# Side-chain swaps in a nanobody against a DUF4325 protein

A phenylalanine is the lone aromatic residue in a largely helical site on the target, a DUF4325 domain-containing protein from Alcaligenaceae. Around it lie asparagines, charged residues and aliphatic side chains. The binder is a 126-residue nanobody, numbered sequentially along the chain rather than by an antibody scheme. All structures and binding outcomes here are computer predictions, not measurements.

Target sequence: MFVHVLNYVQHCQTNADGDKIFNVIAPALLRGETVTVSFKGVISLPSSFVNSAFIPLLNDLSFEQIKKQLRFQDTNSQMNSMIKSRFDFEINRGFEAVH

Starting nanobody: QVQLVESGGGLVQAGGSLRLSCAVSGRTGGNLPNGWFRQAPGKEREFVAGIKGLLGTTYVADSAKGRFTISRDNAKNSVYLQMDSLKPEDTALYYCAAPEYTSRPEVSEAGEYDYWGQGTQVTVSS

Backbone model:
């Protein structure tokens, strides 16, 4: 499955923008499919977008499954850092809160 | 702003049933975790049941297993706790809770929830 984000949202800025992308990608990911998300035409990603678009996948999928199935294209270093940072925080926070 | 309003509490005899409802507003995603917690006077707040993800995976505390069932209706933005075979020790103030837009693998941890309702009282007489 291939998703160009600007086909679904005008900007990648808000929780509501991220919700729209999540609703598109999550069903396919739950079926075990690979999804590639393209950020062509997007300059940066705030945490608000990443938090609603991708982080809720951790409720149904392990991080290992997400890494195998969810792919990104047309990113820059800010986007890659934001996505990695948000996943790293949530994975470590969940384990640290238990322990 | 997320708001949670519980309803359906009351007085019931042991062995009876109650159904609690939690109306969630200010959020449109039904796949985020929701939890039910309870607190009796002089006791710490404890986990009762929770639900998370698109699959709607449910978790029930050992003290309620086989007696309580959690469910949700995403179209109504509501979460339900069906309580059967009630015991006097189930007497408590029952709270519905929801997290911010952060994923929580541990649905049973009260510290993982950012929004709480005012609670609904359940009293089970012997």
């Amino acid at each position: 499955m291939f998703v160009h984000v600007l086909n679904y949202v005008q900007h990648c800025q808000t929780n509501a923008d991220g919700d729209k992308i999540f609703n598109v990608i999550a069903p396919a990911l739950l079926r075990g499919e690979t999804v590639t998300v393209s950020f062509k035409g997007v300059i940066s990603l705030p945490s608000s977008f990443v938090n609603s678009a991708f982080i809720p996948l951790l409720n149904d999928l392990s991080f290992e499954q997400i890494k195998k199935q969810l792919r990104f294209q047309d990113t820059n270093s800010q986007m890659n850092s934001m996505i990695k940072s948000r996943f790293d925080f949530e994975i470590n926070r969940g384990f640290e809160a238990v322990h | 702003q997320v708001q949670l309003v519980e309803s359906g509490g009351g007085l019931v005899q042991a062995g009876g049933s109650l159904r609690l409802s939690c109306a969630v507003s200010g959020r449109t995603g039904g796949n985020l975790p929701n939890g039910w917690f309870r607190q009796a006077p002089g006791k710490e707040r404890e986990f009762v049941a929770g639900i998370k993800g698109l699959l709607g995976t449910t978790y029930v505390a050992d003290s309620a297993k086989g007696r309580f069932t959690i469910s949700r209706d995403n179209a109504k933005n509501s979460v339900y706790l069906q309580m059967d075979s009630l015991k006097p020790e189930d007497t408590a103030l029952y709270y519905c809770a929801a997290p911010e837009y952060t994923s929580r693998p541990e649905v049973s941890e009260a510290g993982e929830y950012d929004y709480w309702g005012q609670g609904t009282q359940v009293t089970v007489s012997s």

At the outset, the nanobody's Asn31 (CDR1) and Leu54 (CDR2) rest against the target's Phe22, while its CDR3 reaches target Asn15, Ser52, Ile55 and Leu58. Each round alters the working design, the best nanobody so far, and is compared with it. Swaps carry forward only where stated.

## Round 1

Asn31Ser + Leu32Phe + Leu54Trp + Pro105Gly lowers predicted affinity. No reliable pose emerges. Beforehand, binder Leu32 lies against target Pro56, and binder Leu54 against target Phe22 and Leu30. Aromatic rings may be too bulky for these spots, though the swaps cannot be judged separately.

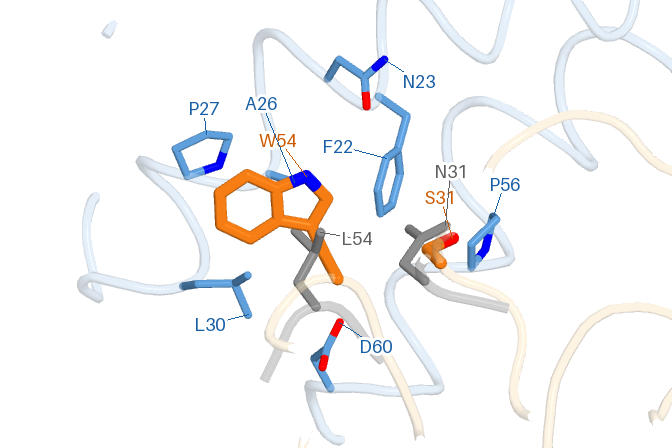
Leu54Trp and Asn31Ser near target Phe22, Leu30, Pro56 and Asp60, with old side chains gray, new ones orange and target residues blue. Here and below, any dashes link polar atoms that lie close in one sampled model; some don't hold up in repeat predictions, and the text doesn't count them.

## Round 2

With Gly53Leu, the modelled interaction gets weaker. This CDR2 glycine only grazes target Asn59 and Asp60, and the variant cannot be placed with confidence. A side chain here may crowd the target or strain a loop shape that glycine allows.

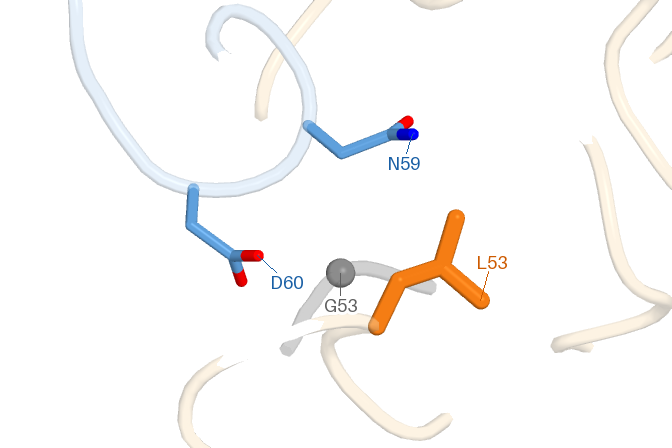
Gly53Leu beside target Asn59 and Asp60.

## Round 3

Asn31Pro leaves predicted affinity about the same. Proline packs against target Phe22 just as asparagine does, which suggests that this CDR1 contact has no need of an amide. The working design keeps Asn31.

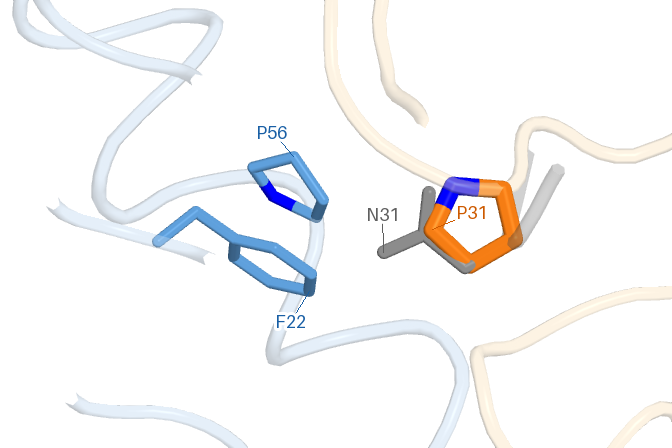
Asn31Pro with target Phe22 and Pro56.

## Round 4

For Leu54Tyr + Thr102Trp + Arg104Asp, predicted affinity falls sharply. Binder Arg104 sits near the like-charged target Arg93, so an acid might seem suitable, but the variant has no dependable pose. The rings may be too large, both where binder Leu54 meets target Phe22 and where binder Thr102 skims target Ile55, Arg86 and Glu90.

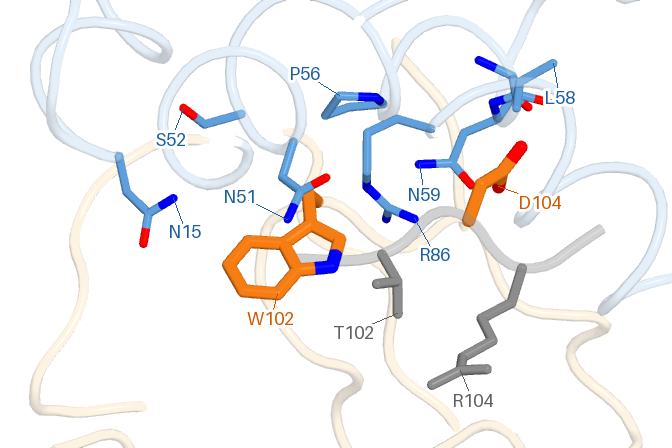
Thr102Trp and Arg104Asp laid onto the earlier pose, with target residues including Leu58, Asn59 and Arg86.

## Round 5

Pro33Ala + Leu54Val + Glu112Arg makes the modelled interaction stronger and gives a new working design. Binder Val54 keeps leucine's packing on target Phe22 and Leu30 and its backbone hydrogen bond to Asp60. Binder Ala33 largely withdraws from target Asn59. Unlike the glutamate it replaces, binder Arg112 packs against target Arg93, despite their shared charge.

The pose also shifts. Binder Thr28 reaches target Asn15, and the binder's Gly29 backbone bonds to target Asp19. Binder Asn31 leaves target Phe22, and binder Tyr101 leaves target Asn15 and Ser52. No one swap can be credited.

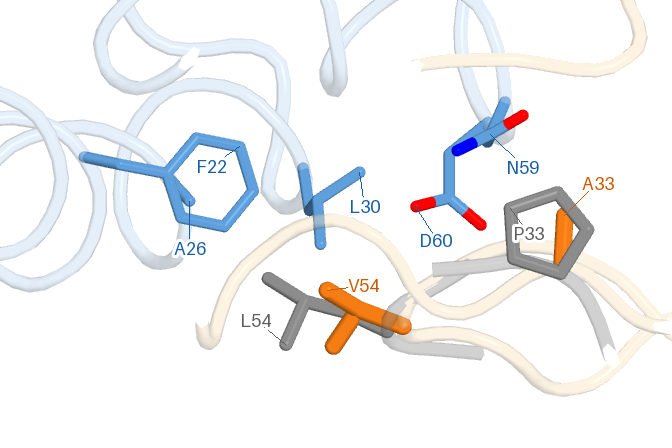
Leu54Val and Pro33Ala with target Phe22, Ala26, Leu30, Asn59 and Asp60.

## Round 6

Predicted affinity is much lower with Thr28Ile + Gly53Ile + Arg112Tyr. No trustworthy pose is found. The swaps replace binder side chains that touch target Asn15 and Ser52 (Thr28) and target Arg93 (Arg112). They also put bulk at binder position 53, which round 2 suggests is a liability.

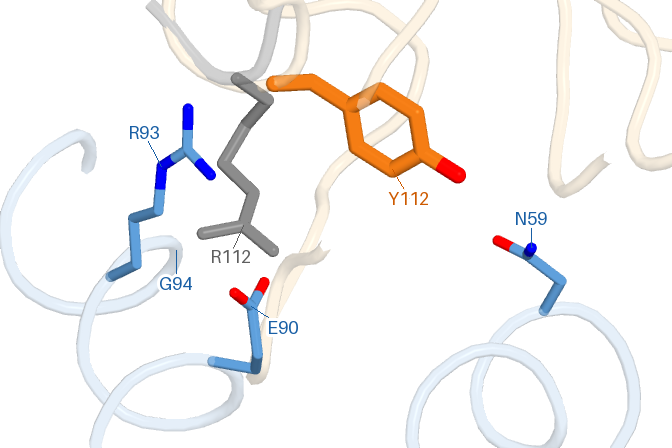
Arg112Tyr laid onto the earlier pose, near target Asn59, Glu90, Arg93 and Gly94.

## Round 7

Tyr113Phe leaves the modelled interaction essentially unchanged and is not retained. Neither ring at this CDR3 position steadily touches the target, so the hydroxyl seems dispensable. Binder Leu55 stops packing on target Asp60 and binder Arg112 leaves target Arg93, with no evident net cost.

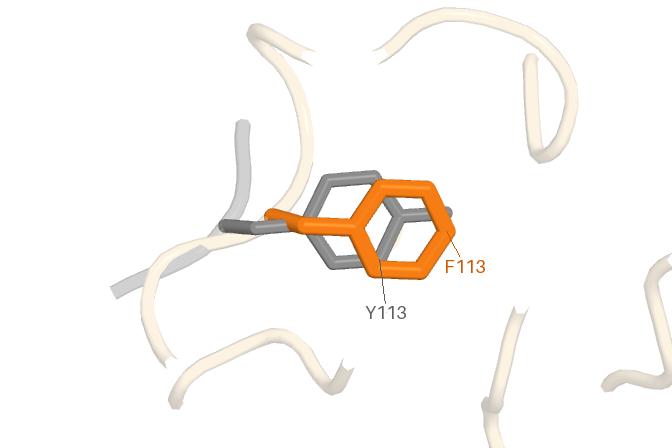
Tyr113Phe, with no target residue close enough to draw.

## Round 8

Under Pro105Arg + Glu109Arg + Asp114Asn, predicted affinity falls. Binder Pro105 packs on target Gly94, which its replacement only brushes, and binder residues 109 and 114 make no stable contact afterwards. Packing is also lost between binder Arg104 and target Leu58, and between binder Arg112 and target Arg93. A more positive CDR3 may be unwelcome near that target arginine.

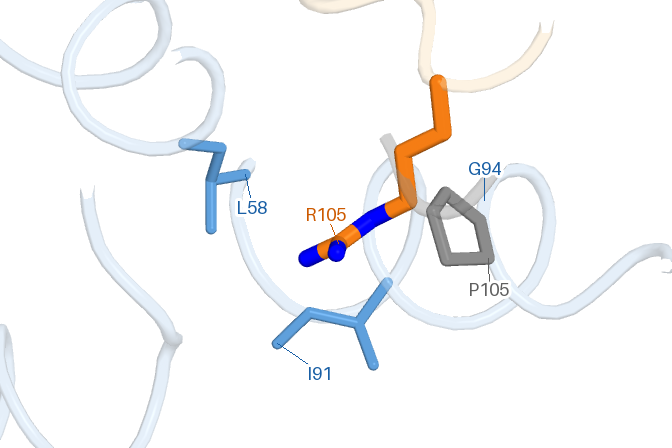
Pro105Arg near target Leu58, Ile91 and Gly94.

## Round 9

Asn31Ser + Gly111Ser raises predicted affinity, and both swaps are kept. Binder residue 31 still only grazes target Pro56 and Asn59, and residue 111 stays clear. The new contacts come from binder Thr102, which packs on target Asn59 and hydrogen-bonds to Glu90. The benefit may be indirect, through loop shape.

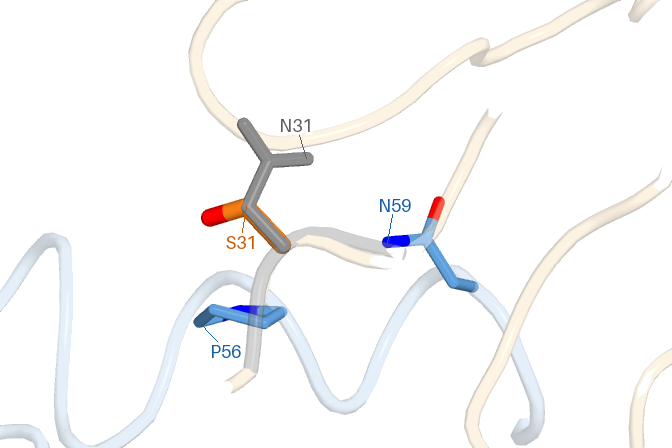
Asn31Ser near target Pro56 and Asn59.

## Round 10

The modelled interaction gets far weaker with Gly29Lys + Pro105Gly + Arg112Glu. Binder Lys29 keeps the backbone bond to target Asp19 but forms no salt bridge, and residue 105 remains out of contact. Binder Glu112, though opposite in charge to target Arg93, hardly reaches it, whereas arginine packs against it.

Binder Tyr101 loses its backbone bond to target Asn59, and binder Thr102 loses target Ile55 and Glu90. New contacts from binder Thr102 to target Asn59 and binder Arg104 to target Ile91 apparently do not compensate.

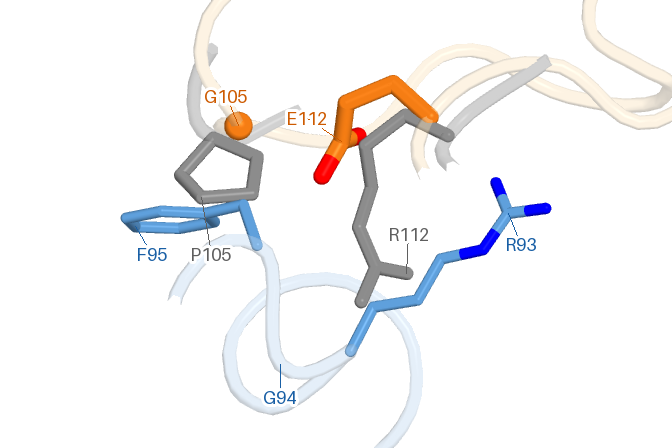
Arg112Glu and Pro105Gly near target Arg93, Gly94 and Phe95.

## Round 11

Glu100Asn gives lower predicted affinity. Neither CDR3 side chain holds a target contact, but the pose moves. Binder Tyr101 trades its backbone bond to target Asn59 for packing on Asn15, and binder Arg104 nears the like-charged target Arg93. Binder Thr28 and Thr102 lose target Asn15 and Ile55, respectively. This rearrangement probably accounts for the drop.

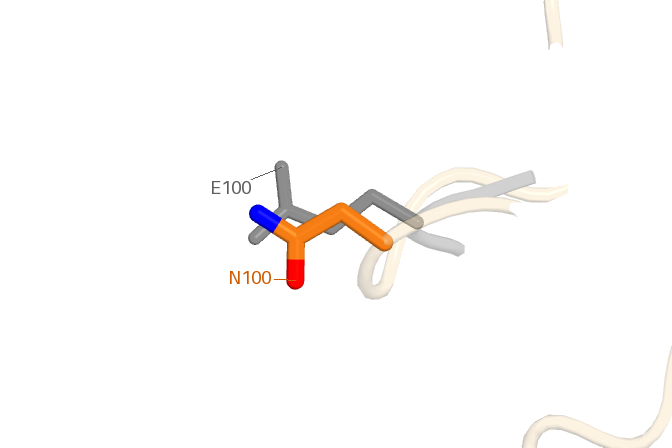
Glu100Asn, with no target residue within drawing range.

## Round 12

With Gly30Ser + Glu100Asn + Thr102Val + Glu106Gly, predicted affinity rises, and this becomes the working design. Where glycine only skimmed the surface, binder Ser30 hydrogen-bonds to target Asp19 and the Ser52 backbone, and packs on Phe22 and Pro56. Binder Thr28 also bonds to target Asp19, a carboxylate well suited to hydroxyl donors.

Binder Val102 gives up threonine's hydrogen bond to target Glu90 but packs on Ile55, Leu58, Asn59 and Glu90. Binder residues 100 and 106 make no steady contact. Glu100Asn is unfavorable alone, so its partners either outweigh it or change its effect.

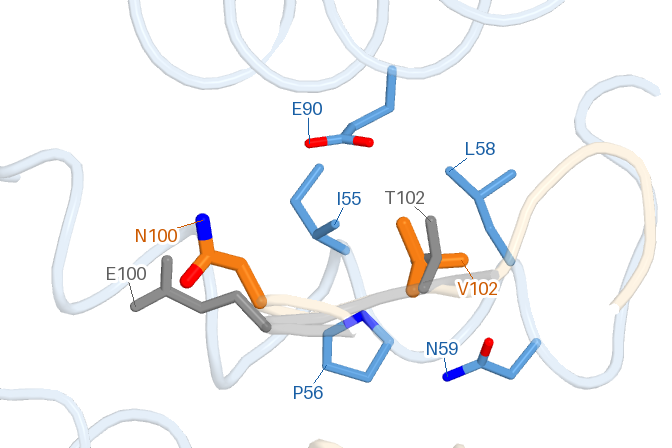
Thr102Val and Glu100Asn with target Ile55, Pro56, Leu58, Asn59 and Glu90.

## Round 13

Ser30Asn weakens the modelled interaction. The binder's asparagine still bonds to target Asp19 and touches Phe22, but loses serine's packing on Pro56 and its bond to the Ser52 backbone. Binder Thr28 also leaves target Ser52. The smaller serine seems to fit better between these helices.

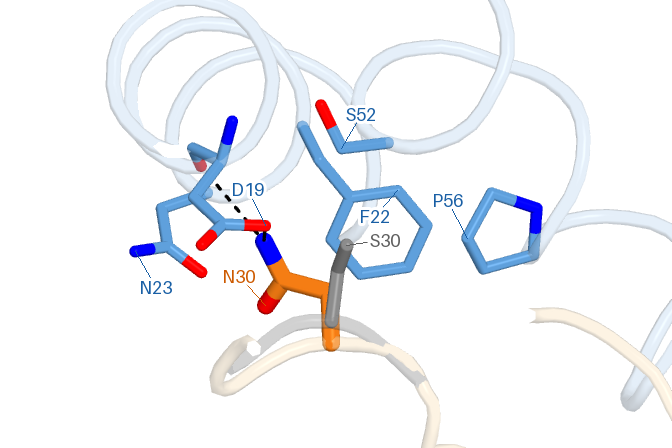
Ser30Asn among target Asp19, Phe22, Asn23, Ser52 and Pro56.

## Round 14

Leu32Gln + Ala33Met + Tyr101Phe brings a steep fall in predicted affinity. Both CDR1 positions lose their faint contact with target Asn59. Binder Phe101 still packs on target Asn51 but lacks the backbone bond to Asn59. That bond does not use tyrosine's hydroxyl, so the loop has probably moved. Binder Thr28 loses target Asp19 and Ser52, while binder Val102 exchanges target Leu58 for Pro56.

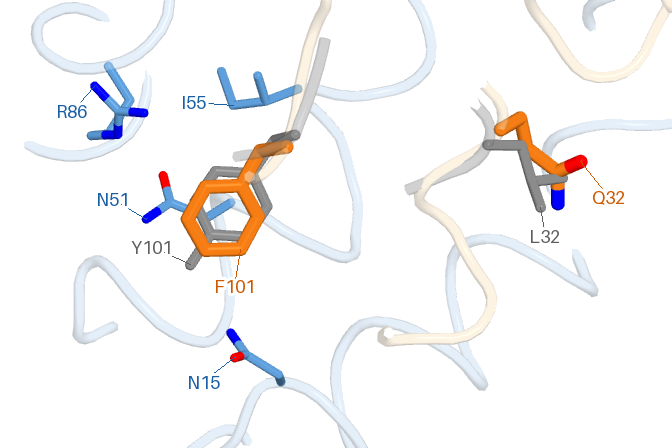
Tyr101Phe and Leu32Gln with target Asn15, Asn51, Ile55 and Arg86.

## Round 15

Pro99Ala strengthens the modelled interaction and is carried forward. Neither residue has a steady target contact, but removing proline's ring may free the base of CDR3, and the pose shifts. Binder Arg27 now forms a salt bridge with target Asp19 and takes over from Thr28 in packing on target Asn15 and Ser52. The binder's Gly29 backbone releases target Asp19.

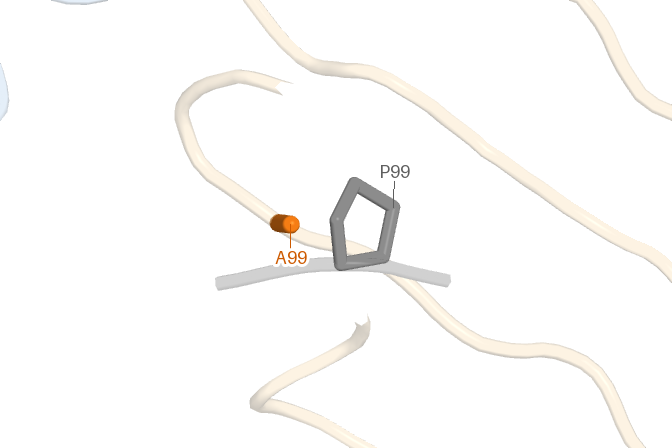
Pro99Ala, with no target residue near enough to show.

## Round 16

Predicted affinity is far lower for Ser31Thr + Leu55Ile + Tyr101Glu + Asp114Leu. The variant has no credible pose, and every swap alters an interface residue. In the working design, binder Ser31 touches target Phe22 and Asn59, binder Leu55 packs on target Leu30 and Asp60, and binder Asp114 pairs with target Arg93. Binder Tyr101 lies on target Leu58, Asn59 and Glu90, so glutamate there may both lose packing and repel a nearby acid.

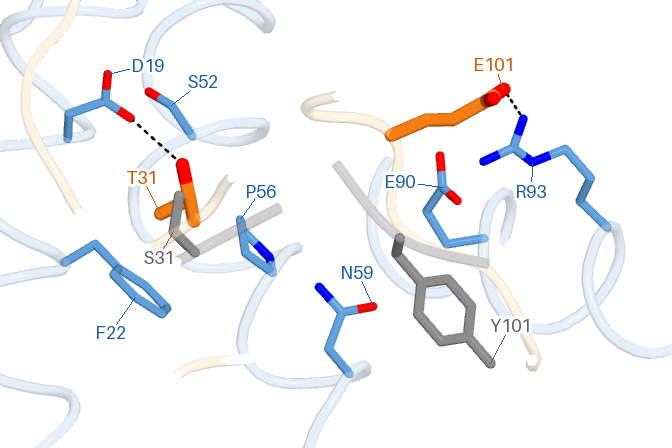
Ser31Thr and Tyr101Glu with target residues including Phe22, Asn59, Glu90 and Arg93.

## Round 17

Gly29Val + Asn34Val + Ser108Gly yields higher predicted affinity, and all join the working design. None of these positions steadily touches the target before or after. Binder Ser31 gains a hydrogen bond to target Asp19 and loses its backbone bond to Asn59. These contacts do not clearly explain the gain.

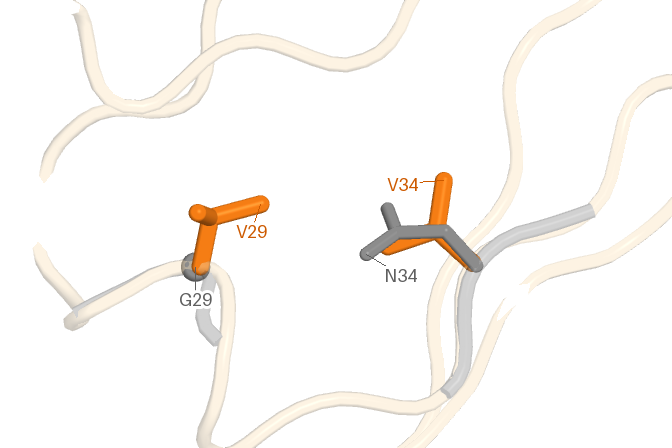
Gly29Val and Asn34Val, with no target residue close enough to appear.

## Round 18

With Asn100Gln + Val102Thr + Asp114Met + Tyr115Phe, the modelled interaction gets weaker. Binder residues 100 and 102 keep their backbone bonds to target Asn59, and residue 100 still packs on target Asn51. Binder residue 115 still grazes target Asn15, while residue 114 loses its marginal contact with target Arg93. Such small differences leave the cause unclear.

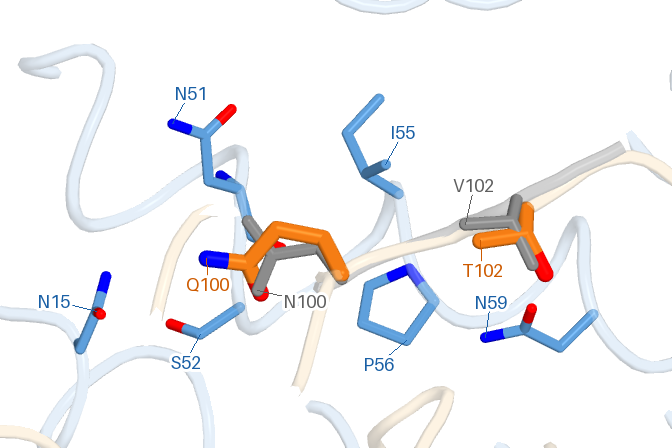
Asn100Gln and Val102Thr with target residues including Asn51, Ile55, Pro56 and Asn59.

## What the target asks of a binder

The best design comes from round 17 and includes the swaps of rounds 5, 9, 12 and 15. Its predicted affinity is far higher than at the start, and its interface is modelled with confidence.

Final nanobody: QVQLVESGGGLVQAGGSLRLSCAVSGRTVSSLAVGWFRQAPGKEREFVAGIKGVLGTTYVADSAKGRFTISRDNAKNSVYLQMDSLKPEDTALYYCAAANYVSRPGVGEASRYDYWGQGTQVTVSS

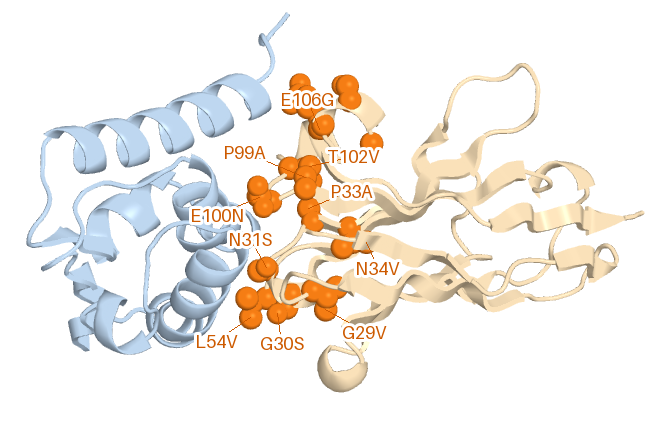
The final complex, with the target pale blue, the binder pale orange and side chains that differ from the start as orange spheres.

The predictions favor a positive charge and small hydroxyl side chains around target Asp19, supplied by binder Arg27, Thr28 and Ser31. Target Phe22 and Leu30 suit compact aliphatic groups: binder Val54 packs on both and Leu55 on Leu30, while their backbones bond to target Asp60.

Target Asn59 takes backbone hydrogen bonds from binder residues 100 and 102, with Tyr101 between them lying across target Leu58, Asn59 and Glu90. Binder Arg112 packs and hydrogen-bonds with target Arg93 and forms a salt bridge with Glu96, so a nearby like charge need not rule out a residue. Alanine is favored over proline at binder position 99, apparently through its effect on the pose.

The predictions disfavor a bulky replacement for binder Gly53, and asparagine in place of Ser30. Aromatic rings at binder position 54, and replacements for Tyr101 or Arg112, also look best avoided, though these appear only alongside other swaps.